Mutating an antibody Fv against a glutaredoxin domain-containing protein

The antibody covered two adjoining patches on its target, a glutaredoxin domain-containing protein from Gammaproteobacteria. Its heavy chain lay mostly over loops bearing a tryptophan and a neighbouring glutamate and arginine, while its light chain lay along a helical face of charged, polar and aromatic side chains.

Target sequence: MPLKALALLLFSLVIADYFHLLEPRLTPNNKSVILYSTSWCRYCEQARDFFTRQNIHFIEKDIERDPIARQEYEQYHGQGVPLIVINDTLMQGFQARRFQQLYEK

Starting Fv: VH: QVQLVQSGAEVKKPGASVKVSCRASGYTYTYGVTSWVRQAPGQGLEWMGWISLSLGFTDYSQKLQGRVTMTTDTSTNTVYMELRTLQSDDTAVYYCARSDSDDDDASSDEAMTVWGQGTTVTVSS VL: DVVMTQSPLSLPVTLGQPASISCRSSQSLVFFGISTFLNWFQQGPGQSPRRLIYKASNRSSGVPDRFSGSGSGTDFTLKISRVEAEDVGVYYCMQDLTYPDTFGGGTKVEIK

Co-folded model of the target and the binder:
């Protein structure tokens, strides 16, 4: 690799890292995404931020304030917040890489 | 405005338990969480955990595993923190903290914005 | 657990002069370039803590604009543009990206 090409590559990586452009980018698909949440939950906030940044459509259901949402959550045997449902697959809590694996599978 | 009023100072012997109360006043029953933070004499702040007021969900510091229990009494807008098997290094001021809002738009950005006055727990033989 | 390291431990300041407090985290507190999960608290002598800054740079309600937060990734700074007598106390950074919440060791600000 010529020295100029290496220098441009290194500069591009520094710029990408500064703007977080090396983070995974998801392509929206037809899978249903439901977020069972509360307003105060920090991992719910992270999930919302991630879905919004990735342009992923989702339905949010607040289990503290909506009795129907709470009943659905309990039928899924939820254990804390968030509980994320991707089609028929459950995800307890939120981790961006785990979500990507389930969403793109 | 929400004010958090904690129970009074306690002196305990090693091996005993303490139960500190944190009552919201000037406001009725609320959604959200109450967090507990302690501060040993001359030391910094240490997070202990939180409890959801309406859901009863809890998350405790692993350092306190098996020794801490948090509960709520919604009829009195009160949260309790019980610490069992007390040791001398549990001597601290114990604080409760939560958001200053209970509307539908309350969020984590408002967390720990209202603090109780603190409860001094002294563990000595 | 995320370790939060503050410096200096003690910061003697002159009234009317700027002050700067540093906080470093053991891992990035920036989530996808969207949010930074770093808070600053102030504790006056004999007082309960008070939140000054959330999301690295946003002042909580009622906090004077002489307080400002900055930083990204793992390095954060709280600045007081002109120290006033009421600013004495201990300042703590705290991360709330992941449980457990963890505080820095504190920086004691005092008037010299």
């Amino acid at each position: 690799m010529p020295l100029k090409a290496l220098a441009l590559l290194l500069f591009s990586l520094v710029i990408a890292d500064y703007f977080h452009l090396l983070e995974p980018r998801l392509t929206p698909n037809n899978k249903s995404v439901i977020l069972y949440s509360t307003s105060w939950c920090r991992y719910c906030e992270q999930a919302r931020d991630f879905f919004t940044r990735q342009n992923i459509h989702f339905i949010e259901k607040d289990i503290e304030r909506d009795p129907i949402a709470r009943q659905e959550y309990e039928q899924y045997h939820g254990q804390g917040v968030p509980l994320i449902v991707i089609n028929d697959t459950l995800m307890q809590g939120f981790q961006a890489r785990r979500f990507q694996q389930l969403y793109e599978k | 405005q929400v004010q958090l009023v904690q129970s009074g100072a306690e002196v305990k012997k090693p091996g005993a338990s303490v139960k500190v109360s944190c009552r919201a006043s000037g406001y009725t029953y609320t959604y959200g969480v109450t967090s507990w933070v302690r501060q040993a004499p001359g030391q910094g702040l240490e997070w202990m955990g939180w409890i959801s007021l309406s859901l009863g969900f809890t998350d405790y510091s692993q350092k306190l595993q098996g020794r801490v229990t948090m509960t709520t009494d919604t009829s009195t807008n009160t949260v309790y923190m019980e610490l069992r098997t007390l040791q001398s290094d549990d001597t601290a001021v114990y604080y409760c903290a939560r958001s200053d809002s209970d509307d539908d738009d309350a969020s984590s950005d408002e967390a720990m914005t209202v603090w109780g006055q603190g409860t001094t727990v002294t563990v000595s033989s | 657990d995320v370790v939060m390291t503050q410096s200096p431990l003690s910061l003697p300041v002159t009234l009317g002069q700027p002050a700067s407090i540093s906080c470093r985290s053991s891992q990035s507190l920036v989530f996808f370039g969207i949010s930074t999960f770093l808070n600053w608290f102030q504790q006056g002598p004999g007082q309960s803590p008070r939140r000054l800054i959330y999301k690295a740079s946003n002042r909580s309600s009622g906090v004077p604009d002489r307080f400002s937060g900055s930083g990204s990734g793992t390095d954060f700074t709280l600045k007081i543009s002109r120290v006033e007598a009421e600013d004495v106390g201990v300042y703590y950074c705290m991360q709330d990206l992941t449980y457990p919440d963890t505080f820095g060791g504190g920086t004691k600000v005092e008037i010299k």

All structures and binding changes described here came from a computational model, and none was observed experimentally. Residues are numbered sequentially along each chain, not by an antibody convention.

At the start, heavy-chain V33, W50 and S52 gathered around target W40, and heavy-chain Y31, S54 and L55 met target E64. Light-chain CDR-L3 engaged target R42 and Y43, and CDR-L1 followed the target helix from E45 to R53. Each candidate was made from the best design so far, called the template, and compared with it.

1. Light-chain F37Y was predicted to stabilize the complex. The phenylalanine in CDR-L1 had rested against target E45 and Q46. Tyrosine kept the ring against Q46 and added a hydrogen bond to E45. A hydroxyl is a natural partner for a carboxylate, and that pairing probably outweighed the hydrogen bonds lost elsewhere, to target R65 and D49. This candidate became the template.

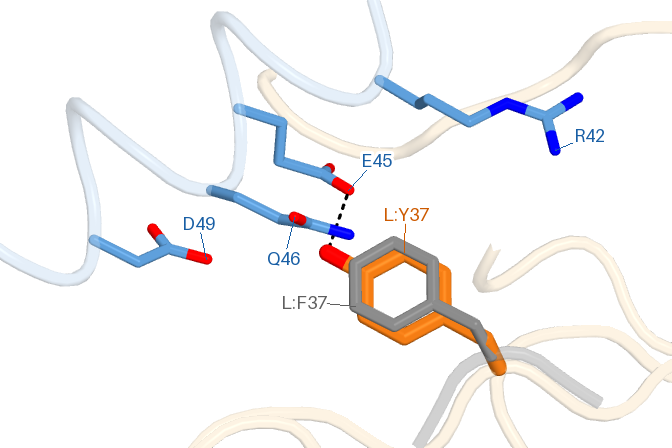
Light-chain F37Y beside target R42, E45, Q46 and D49, with the old side chain in gray, the new one in orange and target residues in blue. Dashes in these pictures mark polar contacts in a single prediction; the description keeps to bonds found in a majority of the models.

2. Light-chain D96S left computed binding about where it was. This CDR-L3 residue made a backbone hydrogen bond with target R42, and the bond survived with serine, suggesting that the acidic side chain contributed little. The template kept its aspartate.

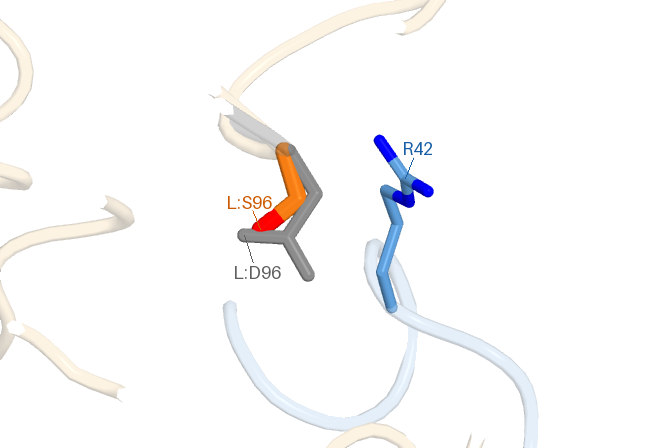
Light-chain D96S next to target R42.

3. With light-chain Y37L, predicted affinity was lower. Leucine could not hydrogen-bond to target E45 and only grazed Q46, against which the tyrosine had packed. The position seemed to reward both the reach of a ring and a polar tip, and tyrosine stayed.

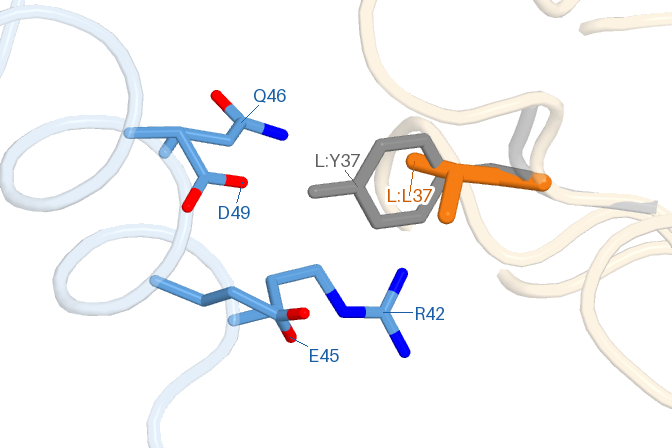
Light-chain Y37L among target R42, E45, Q46 and D49.

4. Light-chain L97D gave a poorer predicted binder. In the template, this CDR-L3 leucine only brushed target R42, Y43 and Q46. Aspartate gained a backbone hydrogen bond with Y43, and contacts with target R42 and R65 appeared elsewhere, so the contacts did not explain the decline. The mutation was dropped.

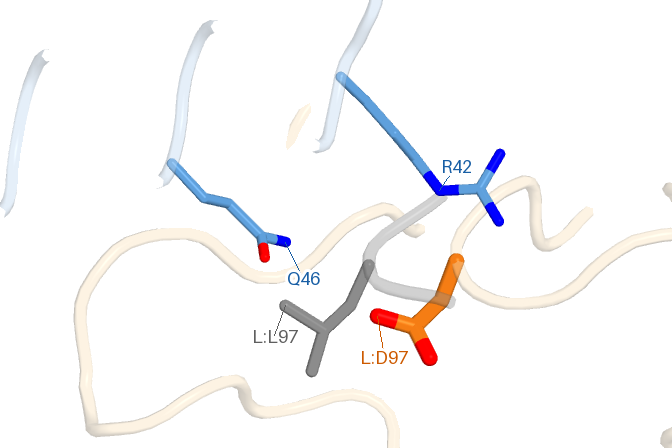
Light-chain L97D with target R42 and Q46.

5. Computed binding went up with heavy-chain V33P. Both valine and proline lay against target W40 from CDR-H1, but new backbone hydrogen bonds formed elsewhere: heavy-chain D103 with target R65, heavy-chain A106 with target S39, and light-chain Y99 with target Y43. Proline sits well against aromatic rings and restricts its own backbone, which may have settled the Fv into a closer overall fit. It was carried forward.

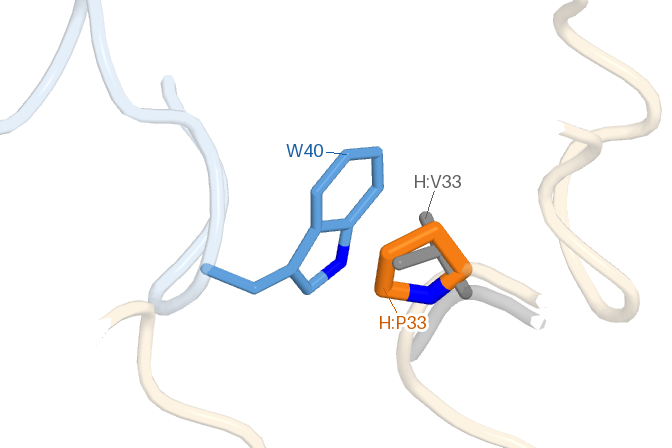
Heavy-chain V33P beside target W40.

6. Heavy-chain A106L and light-chain T98E together were predicted to be helpful. In CDR-H3, leucine kept the backbone hydrogen bond with target S39 and traded a backbone bond with W40 for packing against it. In CDR-L3, glutamate gave up the threonine's hydrogen bond to target Y43 and made only glancing contact. Heavy-chain D104 also gained a salt bridge with target R65. More nonpolar cover for the tryptophan was a plausible cause, but neither mutation was tested alone. Both entered the template.

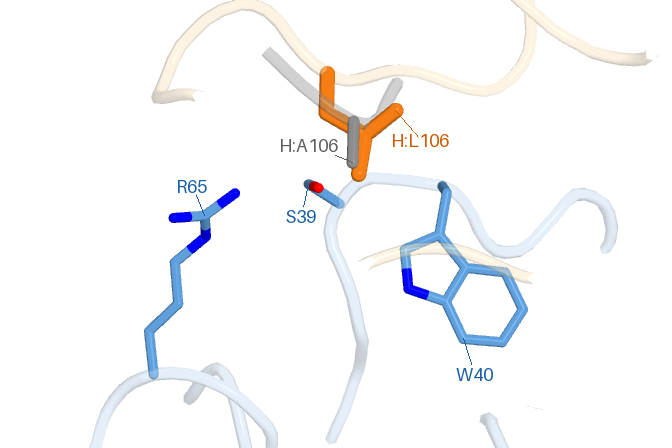
Heavy-chain A106L with target S39, W40 and R65.

7. Heavy-chain D109S with light-chain Y99R was predicted to destabilize the complex greatly. Serine removed a CDR-H3 negative charge from beside target E45, but arginine brought a CDR-L3 positive charge up to target R42 and lost the backbone hydrogen bond with Y43. CDR-H3 also lost polar links to target R65 and S39. The new repulsion may have outweighed any relief, although the two effects could not be separated. Neither mutation was kept.

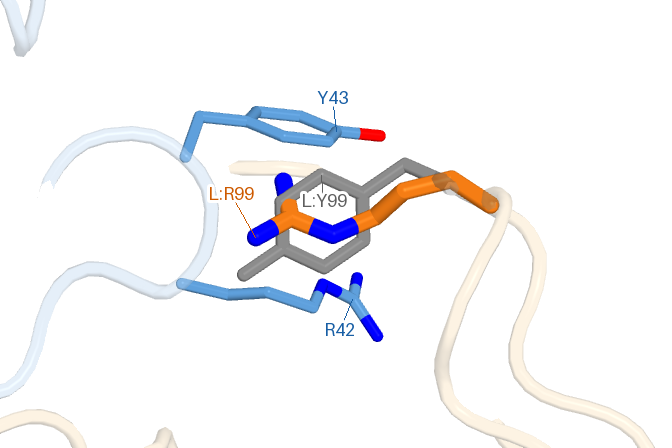
Light-chain Y99R beside target R42 and Y43.

8. Predicted affinity was much lower with heavy-chain P33A and S52T. Proline in CDR-H1 and serine in CDR-H2 had both pressed against target W40. Alanine hardly reached it, and threonine merely skimmed target E64. Heavy-chain W50 came away from the tryptophan too, and heavy-chain S54 lost its hydrogen bond to E64. Shrinking one side of the pocket while adding a branch to the other probably spoiled its shape. The template was unchanged.

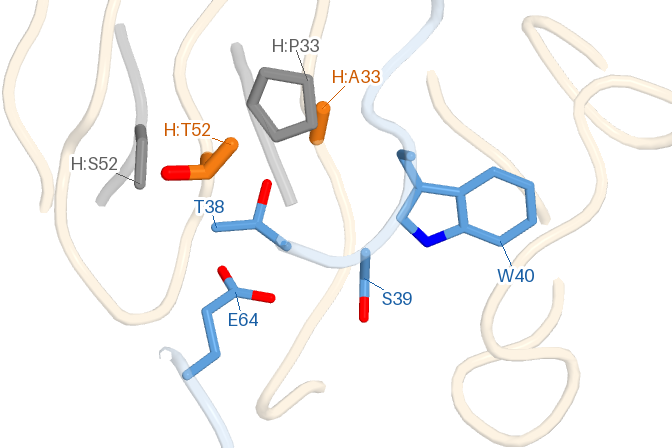
Heavy-chain S52T and P33A with target T38, S39, W40 and E64.

9. Light-chain D96S, now on the newer template, was predicted to be harmless but no help. Serine lost the aspartate's packing against target R42 and kept the backbone hydrogen bond, while light-chain Y99 picked up a hydrogen bond to the same arginine. The charge again looked dispensable, though the mutation was not adopted.

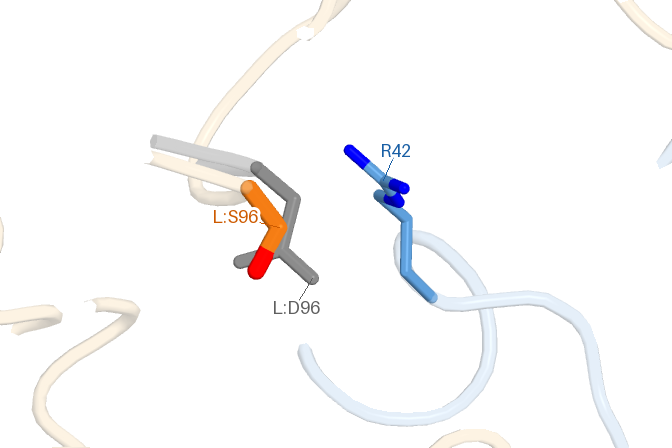
Light-chain D96S and target R42.

10. Light-chain L97V made no appreciable difference to predicted affinity. Leucine and valine each made a backbone hydrogen bond with target Q46, and a new salt bridge between light-chain D96 and target R42 brought no net gain. Taken with the aspartate result, this hinted that nonpolar character mattered more here than exact size. Leucine remained.

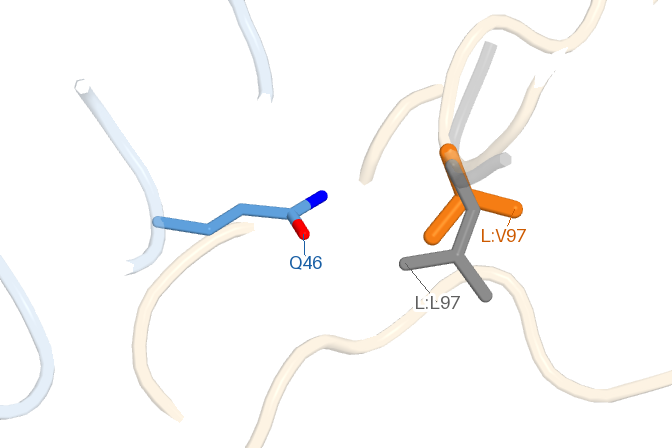
Light-chain L97V next to target Q46.

11. Heavy-chain S107D was predicted to be neutral. Either side chain at this CDR-H3 position stayed at the fringe of target S39 and W40. The salt bridge from heavy-chain D104 to target R65 disappeared without evident cost, which suggested that it was no major anchor. The template kept serine.

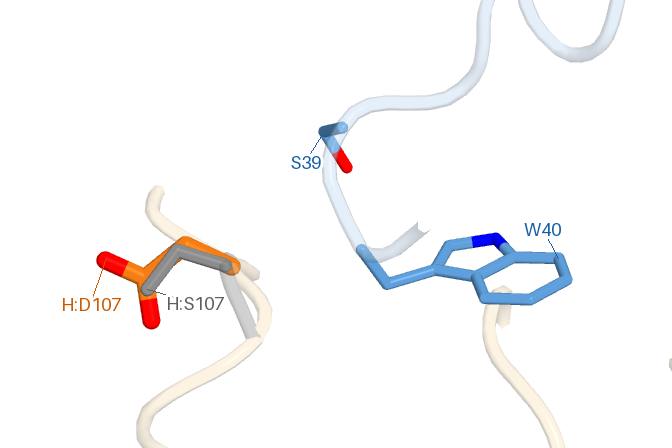
Heavy-chain S107D near target S39 and W40.

12. Combining heavy-chain S54K with light-chain Y99W produced a far poorer predicted binder. The CDR-H2 serine had hydrogen-bonded to target E64, whereas lysine bonded to that residue's backbone and formed no salt bridge despite its charge. Tryptophan held on to target Y43 but lost the tyrosine's packing against R42, and light-chain F32 lost its backbone hydrogen bond with target R53. Either larger side chain could have disturbed the fit, and both were discarded.

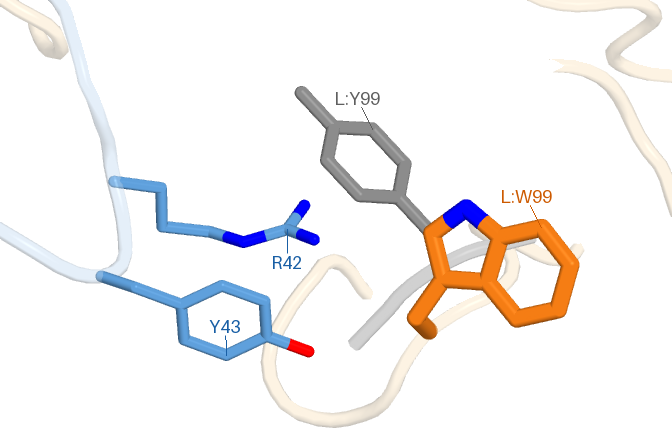
Light-chain Y99W with target R42 and Y43.

13. Computed binding went down with heavy-chain S108G. The serine had hydrogen-bonded to target E45, which glycine, lacking a hydroxyl, did not. Nearby heavy-chain L106 also slipped off target W40, perhaps because glycine loosened CDR-H3. As at light-chain position 37, a hydroxyl facing this glutamate appeared to be worth having, and serine was retained.

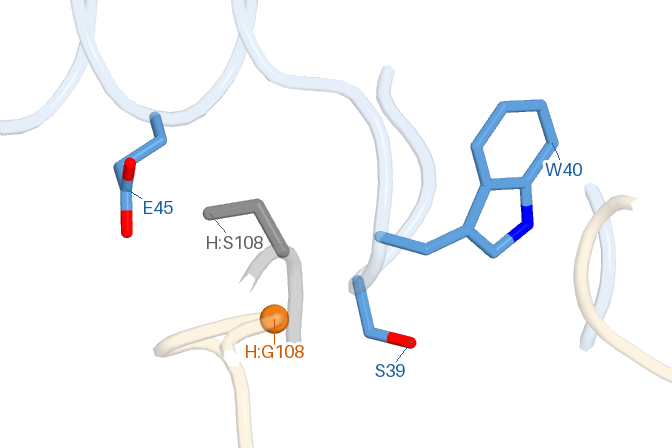
Heavy-chain S108G with target S39, W40 and E45.

14. Heavy-chain S52R was predicted to be very harmful. Arginine made an attractive set of polar contacts: hydrogen bonds to target T38 and the backbone of S39 and W40, plus a salt bridge with E64. However, the packing of heavy-chain S52 and W50 against target W40 was lost, and heavy-chain L106 shifted from target S39 toward R48. The long side chain apparently rearranged the pocket at a cost that its new bonds could not repay. It was not kept.

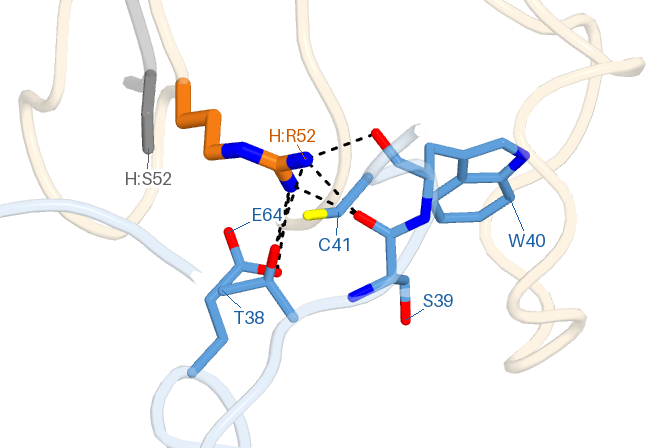
Heavy-chain S52R among target T38, S39, W40, C41 and E64.

15. Heavy-chain P33R lowered predicted affinity. Arginine still lay against target W40, as proline had, but its charge came close to target R42, and heavy-chain L106 lost its hold on the tryptophan. Repulsion and looser packing were both likely contributors, so contact with W40 alone seemed insufficient here. Proline stayed in the template.

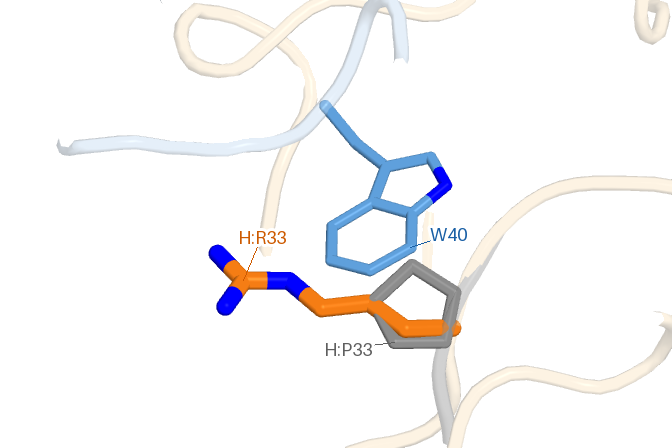
Heavy-chain P33R beside target W40.

16. Heavy-chain Y31H with light-chain K55R was predicted to destabilize the complex. In CDR-H1, histidine kept the tyrosine's contact with target E64 but not with R65. In CDR-L2, arginine preserved the lysine's salt bridge to target E45. The smaller ring or the bulkier cation could have been responsible, and the contacts did not settle which. Neither was carried forward.

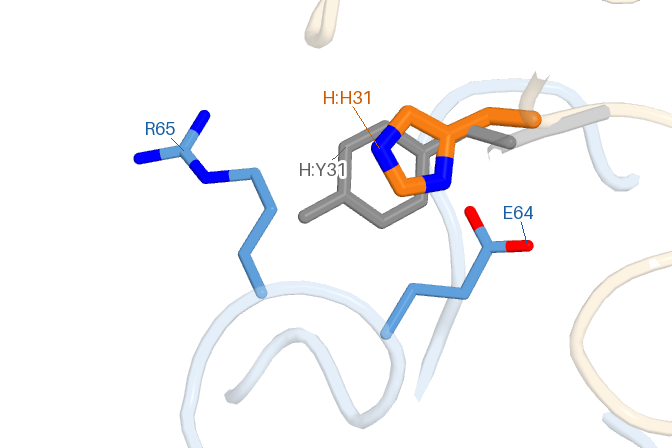
Heavy-chain Y31H next to target E64 and R65.

17. Heavy-chain Y31G and D105T together left computed binding essentially level. Glycine gave up the tyrosine's packing against target E64 and R65, while threonine just reached target S39 and R65 from a CDR-H3 site that had made no steady contact. Heavy-chain Y29 now packed against target E64 and hydrogen-bonded to it, possibly making up for the missing ring and for packing lost by heavy-chain S54 and L55. The template stood.

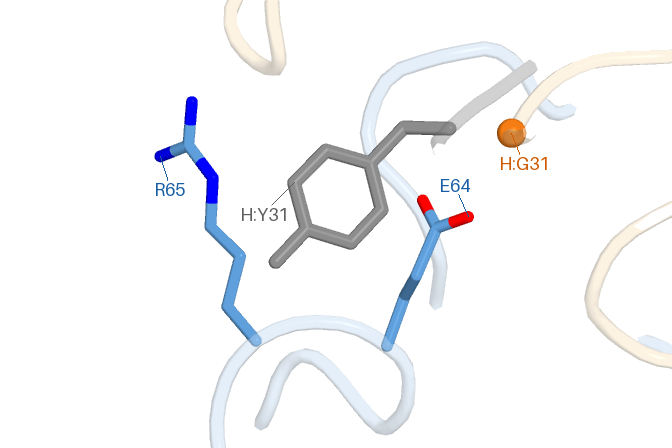
Heavy-chain Y31G with target E64 and R65.

The best design overall was candidate 6, which carried heavy-chain V33P and A106L and light-chain F37Y and T98E. It was a far better predicted binder than the starting Fv, and its interface was modelled with confidence.

Final Fv: VH: QVQLVQSGAEVKKPGASVKVSCRASGYTYTYGPTSWVRQAPGQGLEWMGWISLSLGFTDYSQKLQGRVTMTTDTSTNTVYMELRTLQSDDTAVYYCARSDSDDDDLSSDEAMTVWGQGTTVTVSS VL: DVVMTQSPLSLPVTLGQPASISCRSSQSLVFFGISTYLNWFQQGPGQSPRRLIYKASNRSSGVPDRFSGSGSGTDFTLKISRVEAEDVGVYYCMQDLEYPDTFGGGTKVEIK

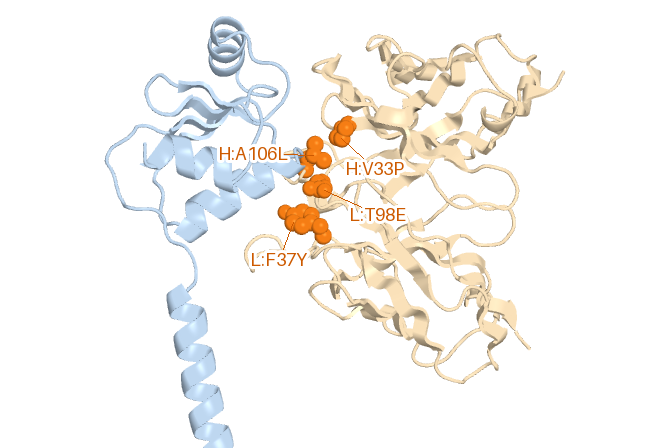
The whole final complex, with the target in pale blue, the binder in pale orange and the side chains that differ from the start as orange spheres.

On the target's loops, the predictions favored a snug, largely nonpolar enclosure for W40. It was built from heavy-chain P33, W50, a small S52 and L106, although that leucine was only introduced alongside light-chain E98. Beside it, heavy-chain S54 supplied a hydroxyl to target E64, and heavy-chain L55 and F57, never varied, covered target I63.

On the helix, they favored hydroxyl donors for target E45, from light-chain Y37 and heavy-chain S108, alongside the salt bridge from light-chain K55. Target R42 and Y43 were met by the ring of light-chain Y99, with light-chain D101 balancing the arginine's charge. Light-chain position 97 accepted leucine or valine, and light-chain 96 and heavy-chain 107 each accepted serine or aspartate.

The predictions argued against placing positive charge near target R42, enlarging heavy-chain S52, removing the hydroxyls facing target E45, or putting aspartate at light-chain position 97. They favored preserving the fit around target W40 over adding polar bonds that disturbed it.